The target was an archaeal DUF5615 domain-containing protein: MAAWQFLLDENIDPKVATYLEKEELVAEHVRDTLGQGADDKDDVLPYARENGRIIVTSDVKDFGTLPSDTHTGIILLYDDTMPAYRVASALIRLVDTYPSRDEFPGREELDAWA

The starting antibody Fv, numbered sequentially along each of VH and VL, was: VH: QVQLVQSGAEVKKPGASVKVSCKGSGYGSLFYSRHWVRQAPGQRLEWIGEIFPFVGETKYNQKFKGRVTLTVDISASTAYMELSSLRSEDTAVYYCARDRVRYGAIYFSIWGQGTLVTVSS VL: DVVMTQSPLSLPVTPGEPASISCRSSQSLDKGRGFSALNWYLQKPGQSPQLLIYGASNRFSGVPDRFSGSGSGTDFTLKISRVEAEDVGVYYCMQSLQDPPTFGQGTKVEIK

A model of the two together, with the target as the first chain:
Amino acid sequence: MAAWQFLLDENIDPKVATYLEKEELVAEHVRDTLGQGADDKDDVLPYARENGRIIVTSDVKDFGTLPSDTHTGIILLYDDTMPAYRVASALIRLVDTYPSRDEFPGREELDAWA
Amino acid sequence: QVQLVQSGAEVKKPGASVKVSCKGSGYGSLFYSRHWVRQAPGQRLEWIGEIFPFVGETKYNQKFKGRVTLTVDISASTAYMELSSLRSEDTAVYYCARDRVRYGAIYFSIWGQGTLVTVSS
Amino acid sequence: DVVMTQSPLSLPVTPGEPASISCRSSQSLDKGRGFSALNWYLQKPGQSPQLLIYGASNRFSGVPDRFSGSGSGTDFTLKISRVEAEDVGVYYCMQSLQDPPTFGQGTKVEIK
């Protein structure tokens, strides 16, 4: 399976995971994995760290300044009106940019690939 | 491996239409825009338009507005460019290309082999 | 449309010599943060164009390090530090800041 493993936060359209799976990228949505009402600090972040997931979120305020030792990757979506297929396209393009996940810098603005 | 494979050369009369295909394969084929660019003999490259295959969204160069139609067959991973009301100055090699994007700027990382369209009476 | 002007249009070179190609745009191509919406392509004889440089100075994957791009604003340069026989062809610059994307006239590089 691909080295890239995404966890889509509750503010990301679940269809994004479906589109990523068409390209055989591993993606989970918080709603499906952790259920409704999952907390960023107590649920999402620990799950992502434990499982090596890159968090995809539009919550720039809460995730944009996290220290690098608290997560295993964060991708920020600033334009939260972007259609799900465009969000997926941007993620696919981002993955295609790096030779491997090891080259991923740990935090990126998704909108740069839209 | 990512490839774009185009249909073969076409000879057309003025006033006819031509439809060129561009079959994509490999990673991301439905989620990258497919662009069309042509090159008339001795002329610079000229961008025609783009289509985003997954939803069929299009953007056209105004020079071709009303004469060009871009479409996609999602199940075949194939984009099409149809140019109507052909004139002799439409004689060119027609390329499809796949973009990459950074900060809203596009660049064409993968090109089809080109399709010669000749318009002559 | 943004007008792209290349010079020279013809560039005969001896193998091992450097080559330099200029591209000028009618409008600034700066996107900020040091990124310019300017790309360079090579079209070898009988082939499709291939990408060399994107964002004015970023070498695309697999492109030899003898190719380099520089410039900002309206003035851009592609350099080949030592021309090899496989470098012959027509070089094009392209802007993609403004719709439609537009190309320069091309610079034909050939061995003299």

All structures and changes in binding described here were predicted by computation, not measured.

## Candidate 1: VH Arg102Tyr

The VH Arg102Tyr variant was predicted to bind more favorably than the starting design and became the running best. Both side chains at this CDR-H3 position rested against the target's Trp113, so the contacts alone did not explain the gain. A neutral aromatic ring may have suited this patch better than a flexible, charged chain.

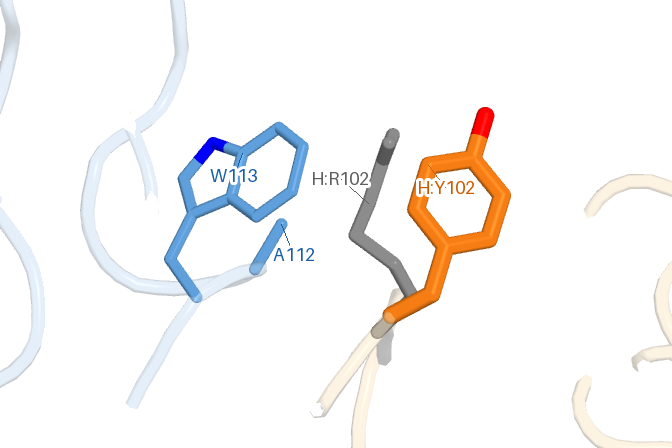
VH Arg102Tyr beside target Ala112 and Trp113, with the old side chain in gray, the new one in orange and target residues in blue. Here and below, any dashes link polar atoms that lie close in one sampled model; only those that persist from model to model count as bonds in the text.

## Candidate 2: VH Val55Asp

Incorporating VH Val55Asp left predicted affinity about the same, and the replacement was not kept. In CDR-H2, aspartate preserved valine's packing against the target's Tyr85, hydrogen-bonded to it and formed a salt bridge with Arg86. However, VH Glu57 lost its own hydrogen bond to Tyr85, and VH Phe31 and Phe54 left target Lys22, so gains and losses may have cancelled.

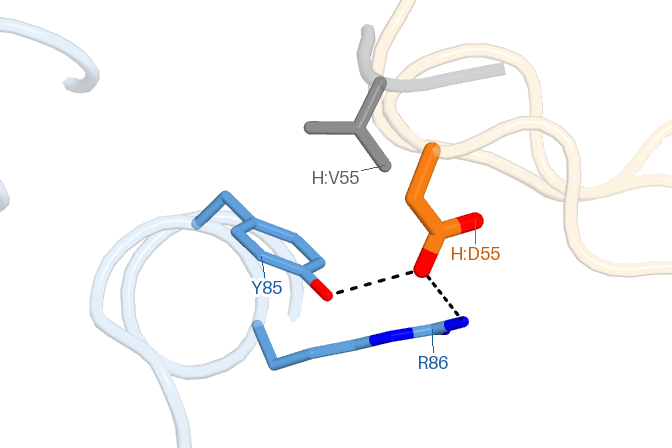
VH Val55Asp with target Tyr85 and Arg86.

## Candidate 3: VH Tyr32Phe

VH Tyr32Phe roughly matched the running best in predicted binding and was set aside. Removing this CDR-H1 hydroxyl cost a hydrogen bond to the target's Asp96, but the ring still lay against Arg93 and Asp96 and now reached Ile92. The bond was apparently dispensable, or offset by the extra packing.

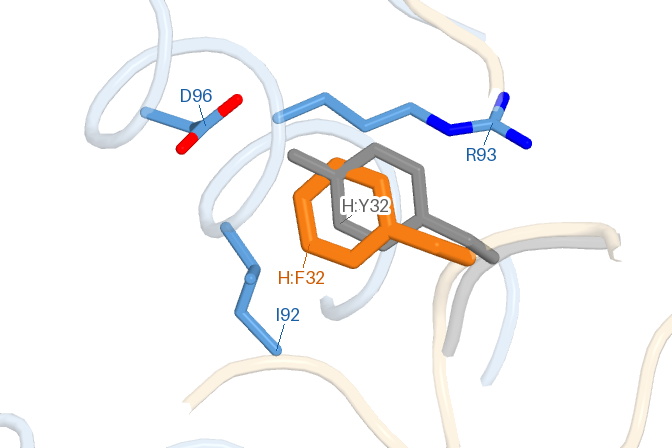
VH Tyr32Phe with target Ile92, Arg93 and Asp96.

## Candidate 4: VL Gly32Leu

In the model, VL Gly32Leu made the binder neither more nor less sticky toward the target, so glycine stayed. Neither residue at this CDR-L1 position made lasting contact with the target, which probably left the added hydrophobic bulk with nothing to contribute.

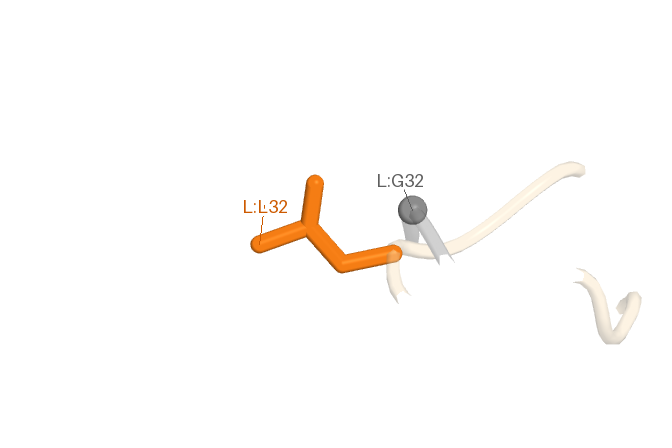
VL Gly32Leu, with no target residue near enough to be drawn.

## Candidate 5: VH Val55Leu

Under VH Val55Leu, the predicted interface became far weaker, and valine was retained. Leucine still touched the target's Tyr85, but over in CDR-H1, VH Tyr27 lost its packing against target Ile92 and Asp96 and its hydrogen bond to the Ile92 backbone. The bulkier side chain may have shifted how the whole binder sat.

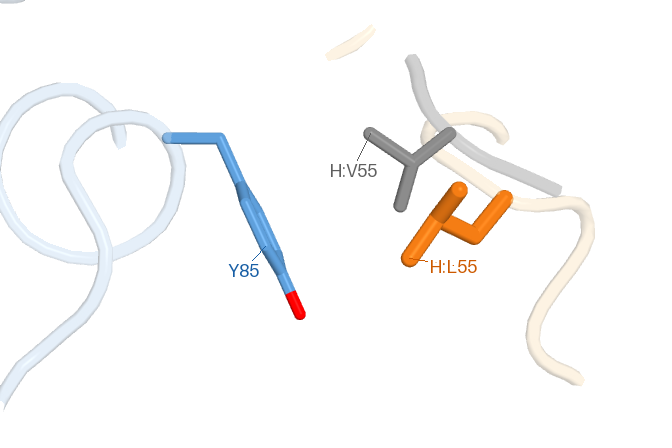
VH Val55Leu with target Tyr85.

## Candidate 6: VH Phe52Leu

The VH Phe52Leu variant was predicted to be on par with the running best and was not adopted. In CDR-H2, phenylalanine had packed against the target's Tyr85, Arg86 and Ser89, whereas leucine only grazed Tyr85 and Arg86. The ring seemingly contributed less than its contacts suggested.

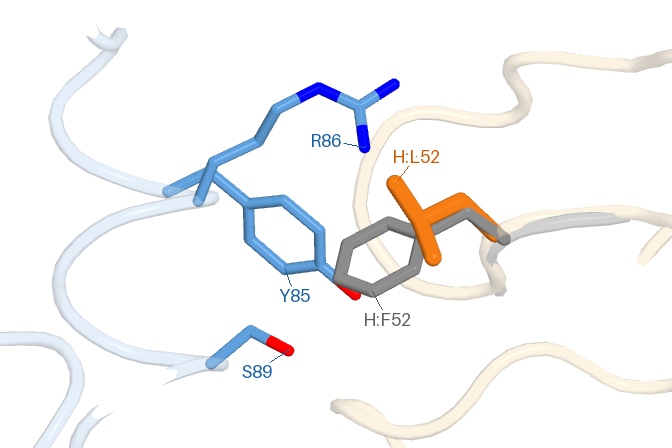
VH Phe52Leu with target Tyr85, Arg86 and Ser89.

## Candidate 7: VH Phe54Met

The VH Phe54Met variant was predicted to bind more favorably, and this replacement joined VH Arg102Tyr in the running best. The CDR-H2 phenylalanine had touched the target's Tyr19, Lys22 and Tyr85. Methionine kept only Tyr19, while VH Tyr27 gained contact with target Glu23. A flexible side chain may have let neighboring loops settle better, even though it touched less of the target itself.

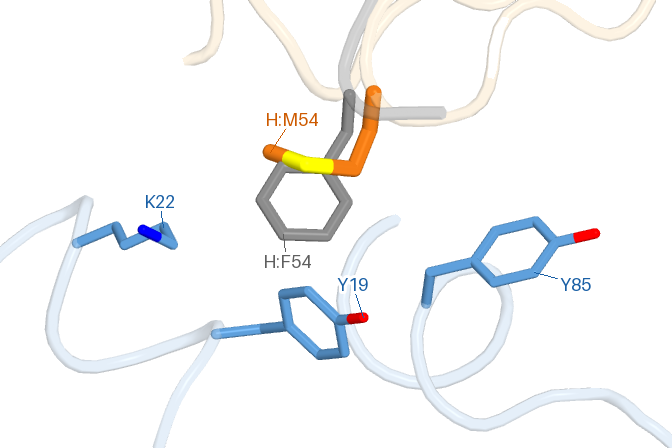
VH Phe54Met with target Tyr19, Lys22 and Tyr85.

## Candidate 8: VH Arg100Asn

Incorporating VH Arg100Asn reduced predicted affinity, so arginine stayed. This CDR-H3 residue traded a salt bridge with the target's Asp96 for packing against Arg93 and a hydrogen bond to the Arg93 backbone. A short, neutral amide apparently could not make up for the lost charge pairing.

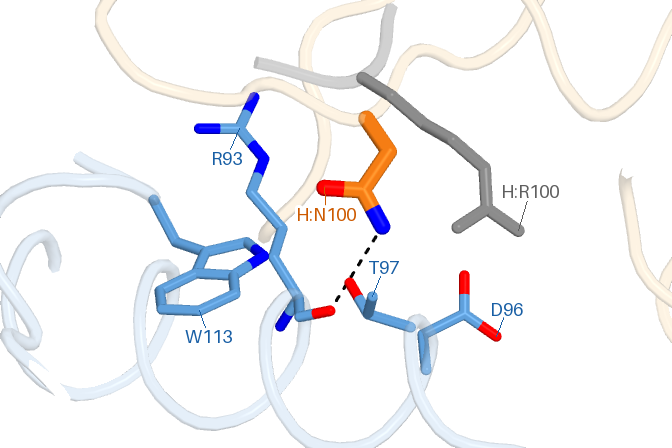
VH Arg100Asn with target Arg93, Asp96, Thr97 and Trp113.

## Candidate 9: VH Phe31Tyr

VH Phe31Tyr fell far behind the running best in predicted binding and was dropped. The CDR-H1 phenylalanine had nestled among the target's Tyr19, Lys22, Glu23, Ser89 and Ile92, with its backbone hydrogen-bonded to Ser89. Tyrosine kept all but Lys22 and added a backbone hydrogen bond to target Arg93. Yet VH Tyr27 lost its bond to the Ile92 backbone and its contact with target Asp96, suggesting that making room for the hydroxyl disturbed the loop.

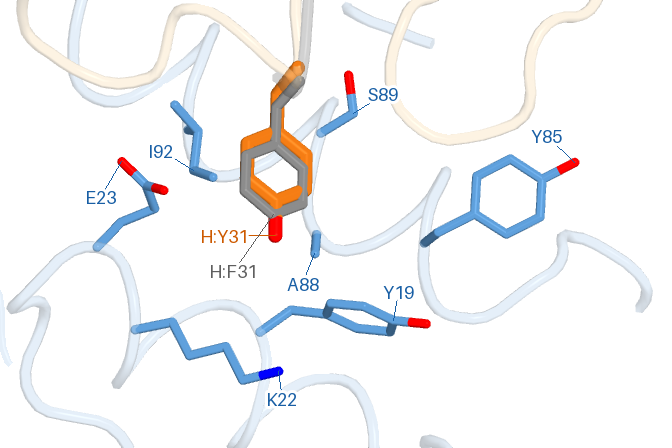
VH Phe31Tyr with target Tyr19, Lys22, Glu23, Tyr85, Ala88, Ser89 and Ile92.

## Candidate 10: VH Glu57Leu

VH Glu57Leu made the modelled binder less sticky toward the target and was not kept. In CDR-H2, glutamate had packed against and hydrogen-bonded to the target's Tyr85 while forming a salt bridge with Arg86. Leucine merely brushed Tyr85, and VH Phe52 also lost touch with Arg86. The missing carboxylate was the likely cause.

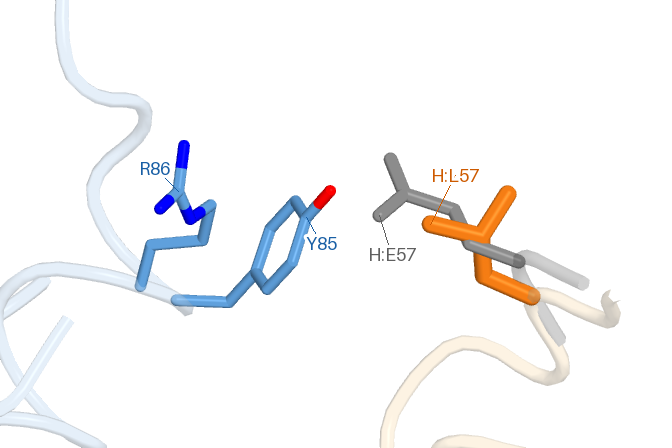
VH Glu57Leu with target Tyr85 and Arg86.

## Candidate 11: VH Glu57Trp

Under VH Glu57Trp, the computed interface became weaker, and glutamate again remained. Tryptophan hardly reached the target's Tyr85 and replaced neither the hydrogen bond nor the Arg86 salt bridge. New contacts from VH Met54 to target Lys22 and from VH Tyr103 to target Asp111 did not compensate. Charge and hydrogen bonding seemed to matter more here than hydrophobic surface.

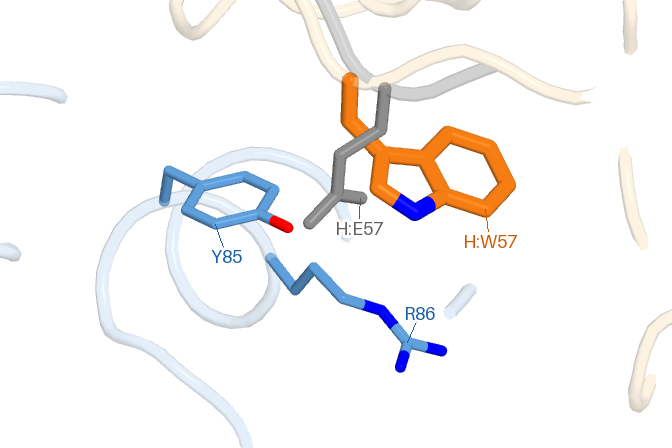
VH Glu57Trp with target Tyr85 and Arg86.

## Candidate 12: VH Phe31Asp

The VH Phe31Asp variant was predicted to bind far more loosely than the running best and was discarded. Aspartate could not be placed reliably, so its contacts were unknown. A small, charged group would plausibly be a poor substitute for a ring lying against the target's Tyr19 and Ile92, especially near its acidic Glu23.

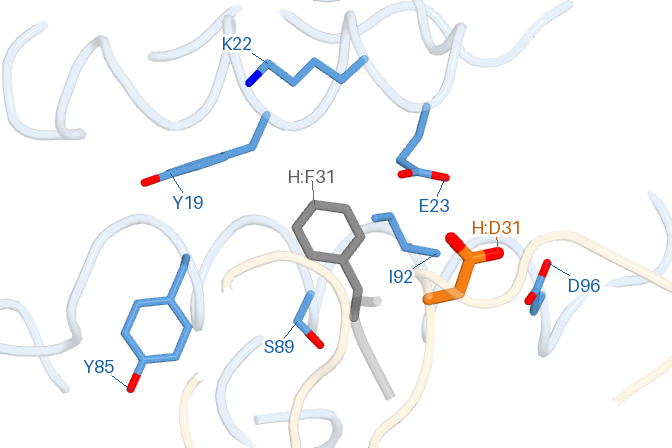
VH Phe31Asp with target Tyr19, Lys22, Glu23, Tyr85, Ser89, Ile92 and Asp96.

## Candidate 13: VH Arg100Leu

The VH Arg100Leu variant was predicted to bind less favorably, leaving the running best unchanged. Leucine leaned against the target's Arg93 and Asp96 but could not form arginine's salt bridge, and VH Tyr27 lost its hold on target Glu23 and Ile92. Together with the asparagine result, this pointed to a preference for positive charge opposite Asp96.

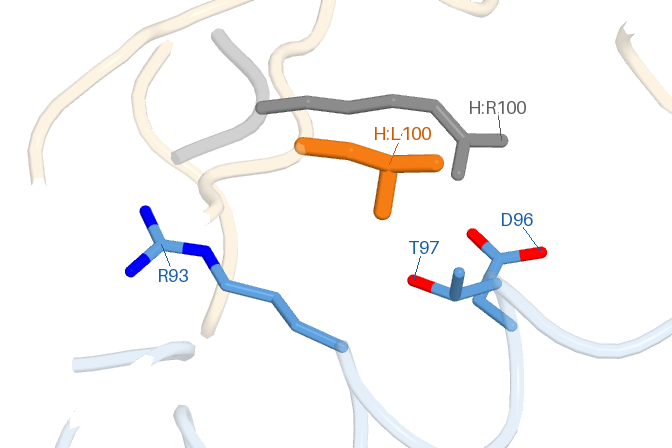
VH Arg100Leu with target Arg93, Asp96 and Thr97.

## Candidate 14: VH Phe31Leu

Incorporating VH Phe31Leu sharply reduced predicted affinity, so phenylalanine stayed. Leucine still touched the target's Tyr19, Glu23 and Ile92, kept the backbone bond to Ser89 and reached Ala88, but no longer packed against Lys22 or Ser89. VH Tyr27 again lost its bond to the Ile92 backbone. Hydrophobicity alone seemed insufficient without the ring's shape.

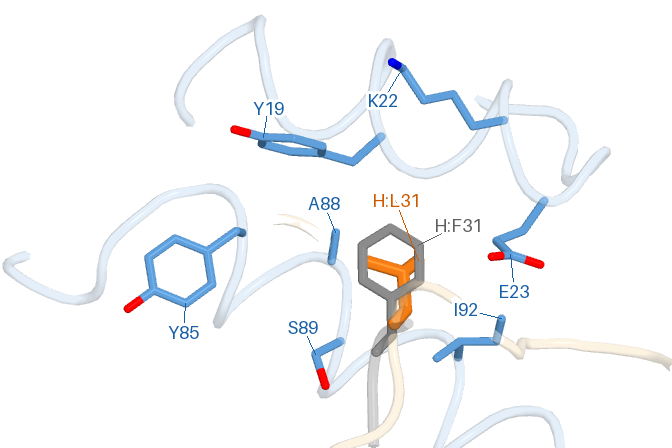
VH Phe31Leu with target Tyr19, Lys22, Glu23, Tyr85, Ala88, Ser89 and Ile92.

## Candidate 15: VH Val55Asp

VH Val55Asp, now tried alongside VH Met54, outperformed the running best in predicted binding and was carried forward. As before, aspartate added a hydrogen bond to the target's Tyr85 and a salt bridge with Arg86, while VH Glu57 gave up its Tyr85 bond. This time, VH Met54 also gained packing against Tyr85, and VH Arg100 hydrogen-bonded to the backbone of target Asp96. Only VH position 54 differed from candidate 2, so methionine may have accommodated the new polar contacts better than phenylalanine had.

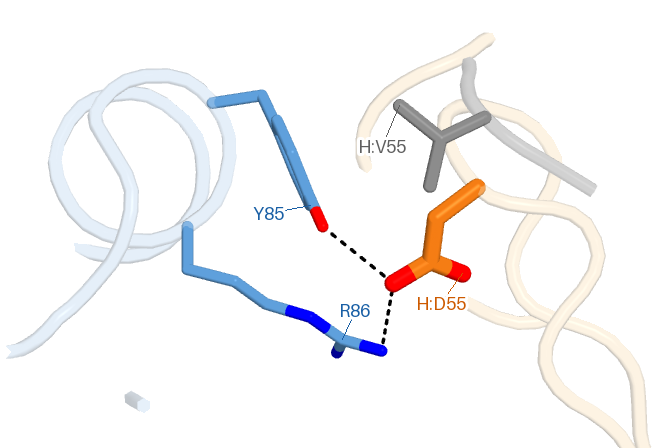
VH Val55Asp with target Tyr85 and Arg86.

## Candidate 16: VH Phe31Glu

In the model, VH Phe31Glu made the binder far less sticky toward the target, and it was not adopted. No dependable placement emerged for glutamate. Although longer than aspartate, it probably posed the same problem, putting negative charge near the target's Glu23 and removing the ring from Tyr19 and Ile92.

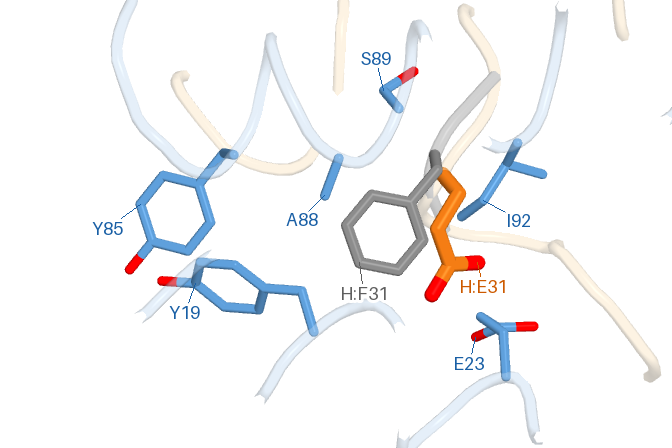
VH Phe31Glu with target Tyr19, Glu23, Tyr85, Ala88, Ser89 and Ile92.

## What the predictions favored

The overall best was candidate 15, VH Arg102Tyr/Phe54Met/Val55Asp, which had a confidently modelled interface and was predicted to bind far better than the starting design: VH: QVQLVQSGAEVKKPGASVKVSCKGSGYGSLFYSRHWVRQAPGQRLEWIGEIFPMDGETKYNQKFKGRVTLTVDISASTAYMELSSLRSEDTAVYYCARDRVYYGAIYFSIWGQGTLVTVSS VL: DVVMTQSPLSLPVTPGEPASISCRSSQSLDKGRGFSALNWYLQKPGQSPQLLIYGASNRFSGVPDRFSGSGSGTDFTLKISRVEAEDVGVYYCMQSLQDPPTFGQGTKVEIK

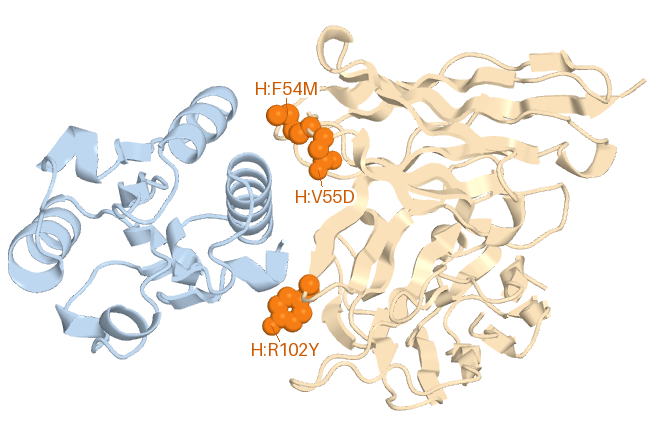
The whole final complex, with the target in pale blue, the binder in pale orange and the VH Arg102Tyr/Phe54Met/Val55Asp side chains as orange spheres.

The predictions favored a binder anchored by VH Phe31 among the target's helical residues Tyr19, Glu23, Ser89 and Ile92. Nearby, VH Tyr27 appeared to matter too, since every candidate that lost its hydrogen bond to the Ile92 backbone fared worse.

Around that anchor, they favored complementary charges, with acidic VH Asp55 and Glu57 facing target Arg86 and basic VH Arg100 facing target Asp96. The final model also paired VH Arg98 with target Asp96, VH Asp99 with target Arg93 and VL Arg33 with target Glu109, though those positions were never varied. Tyrosine was preferred to arginine at VH 102, near target Ala112 and Trp113. Flexible methionine was preferred at VH 54, against target Tyr19 and Tyr85, and VH Asp55 helped only once it was present.

The changes to avoid, by these predictions, were adding a hydroxyl or swapping the ring for leucine or an acid at VH 31, removing the charge at VH 57 or 100, and enlarging VH 55 to leucine.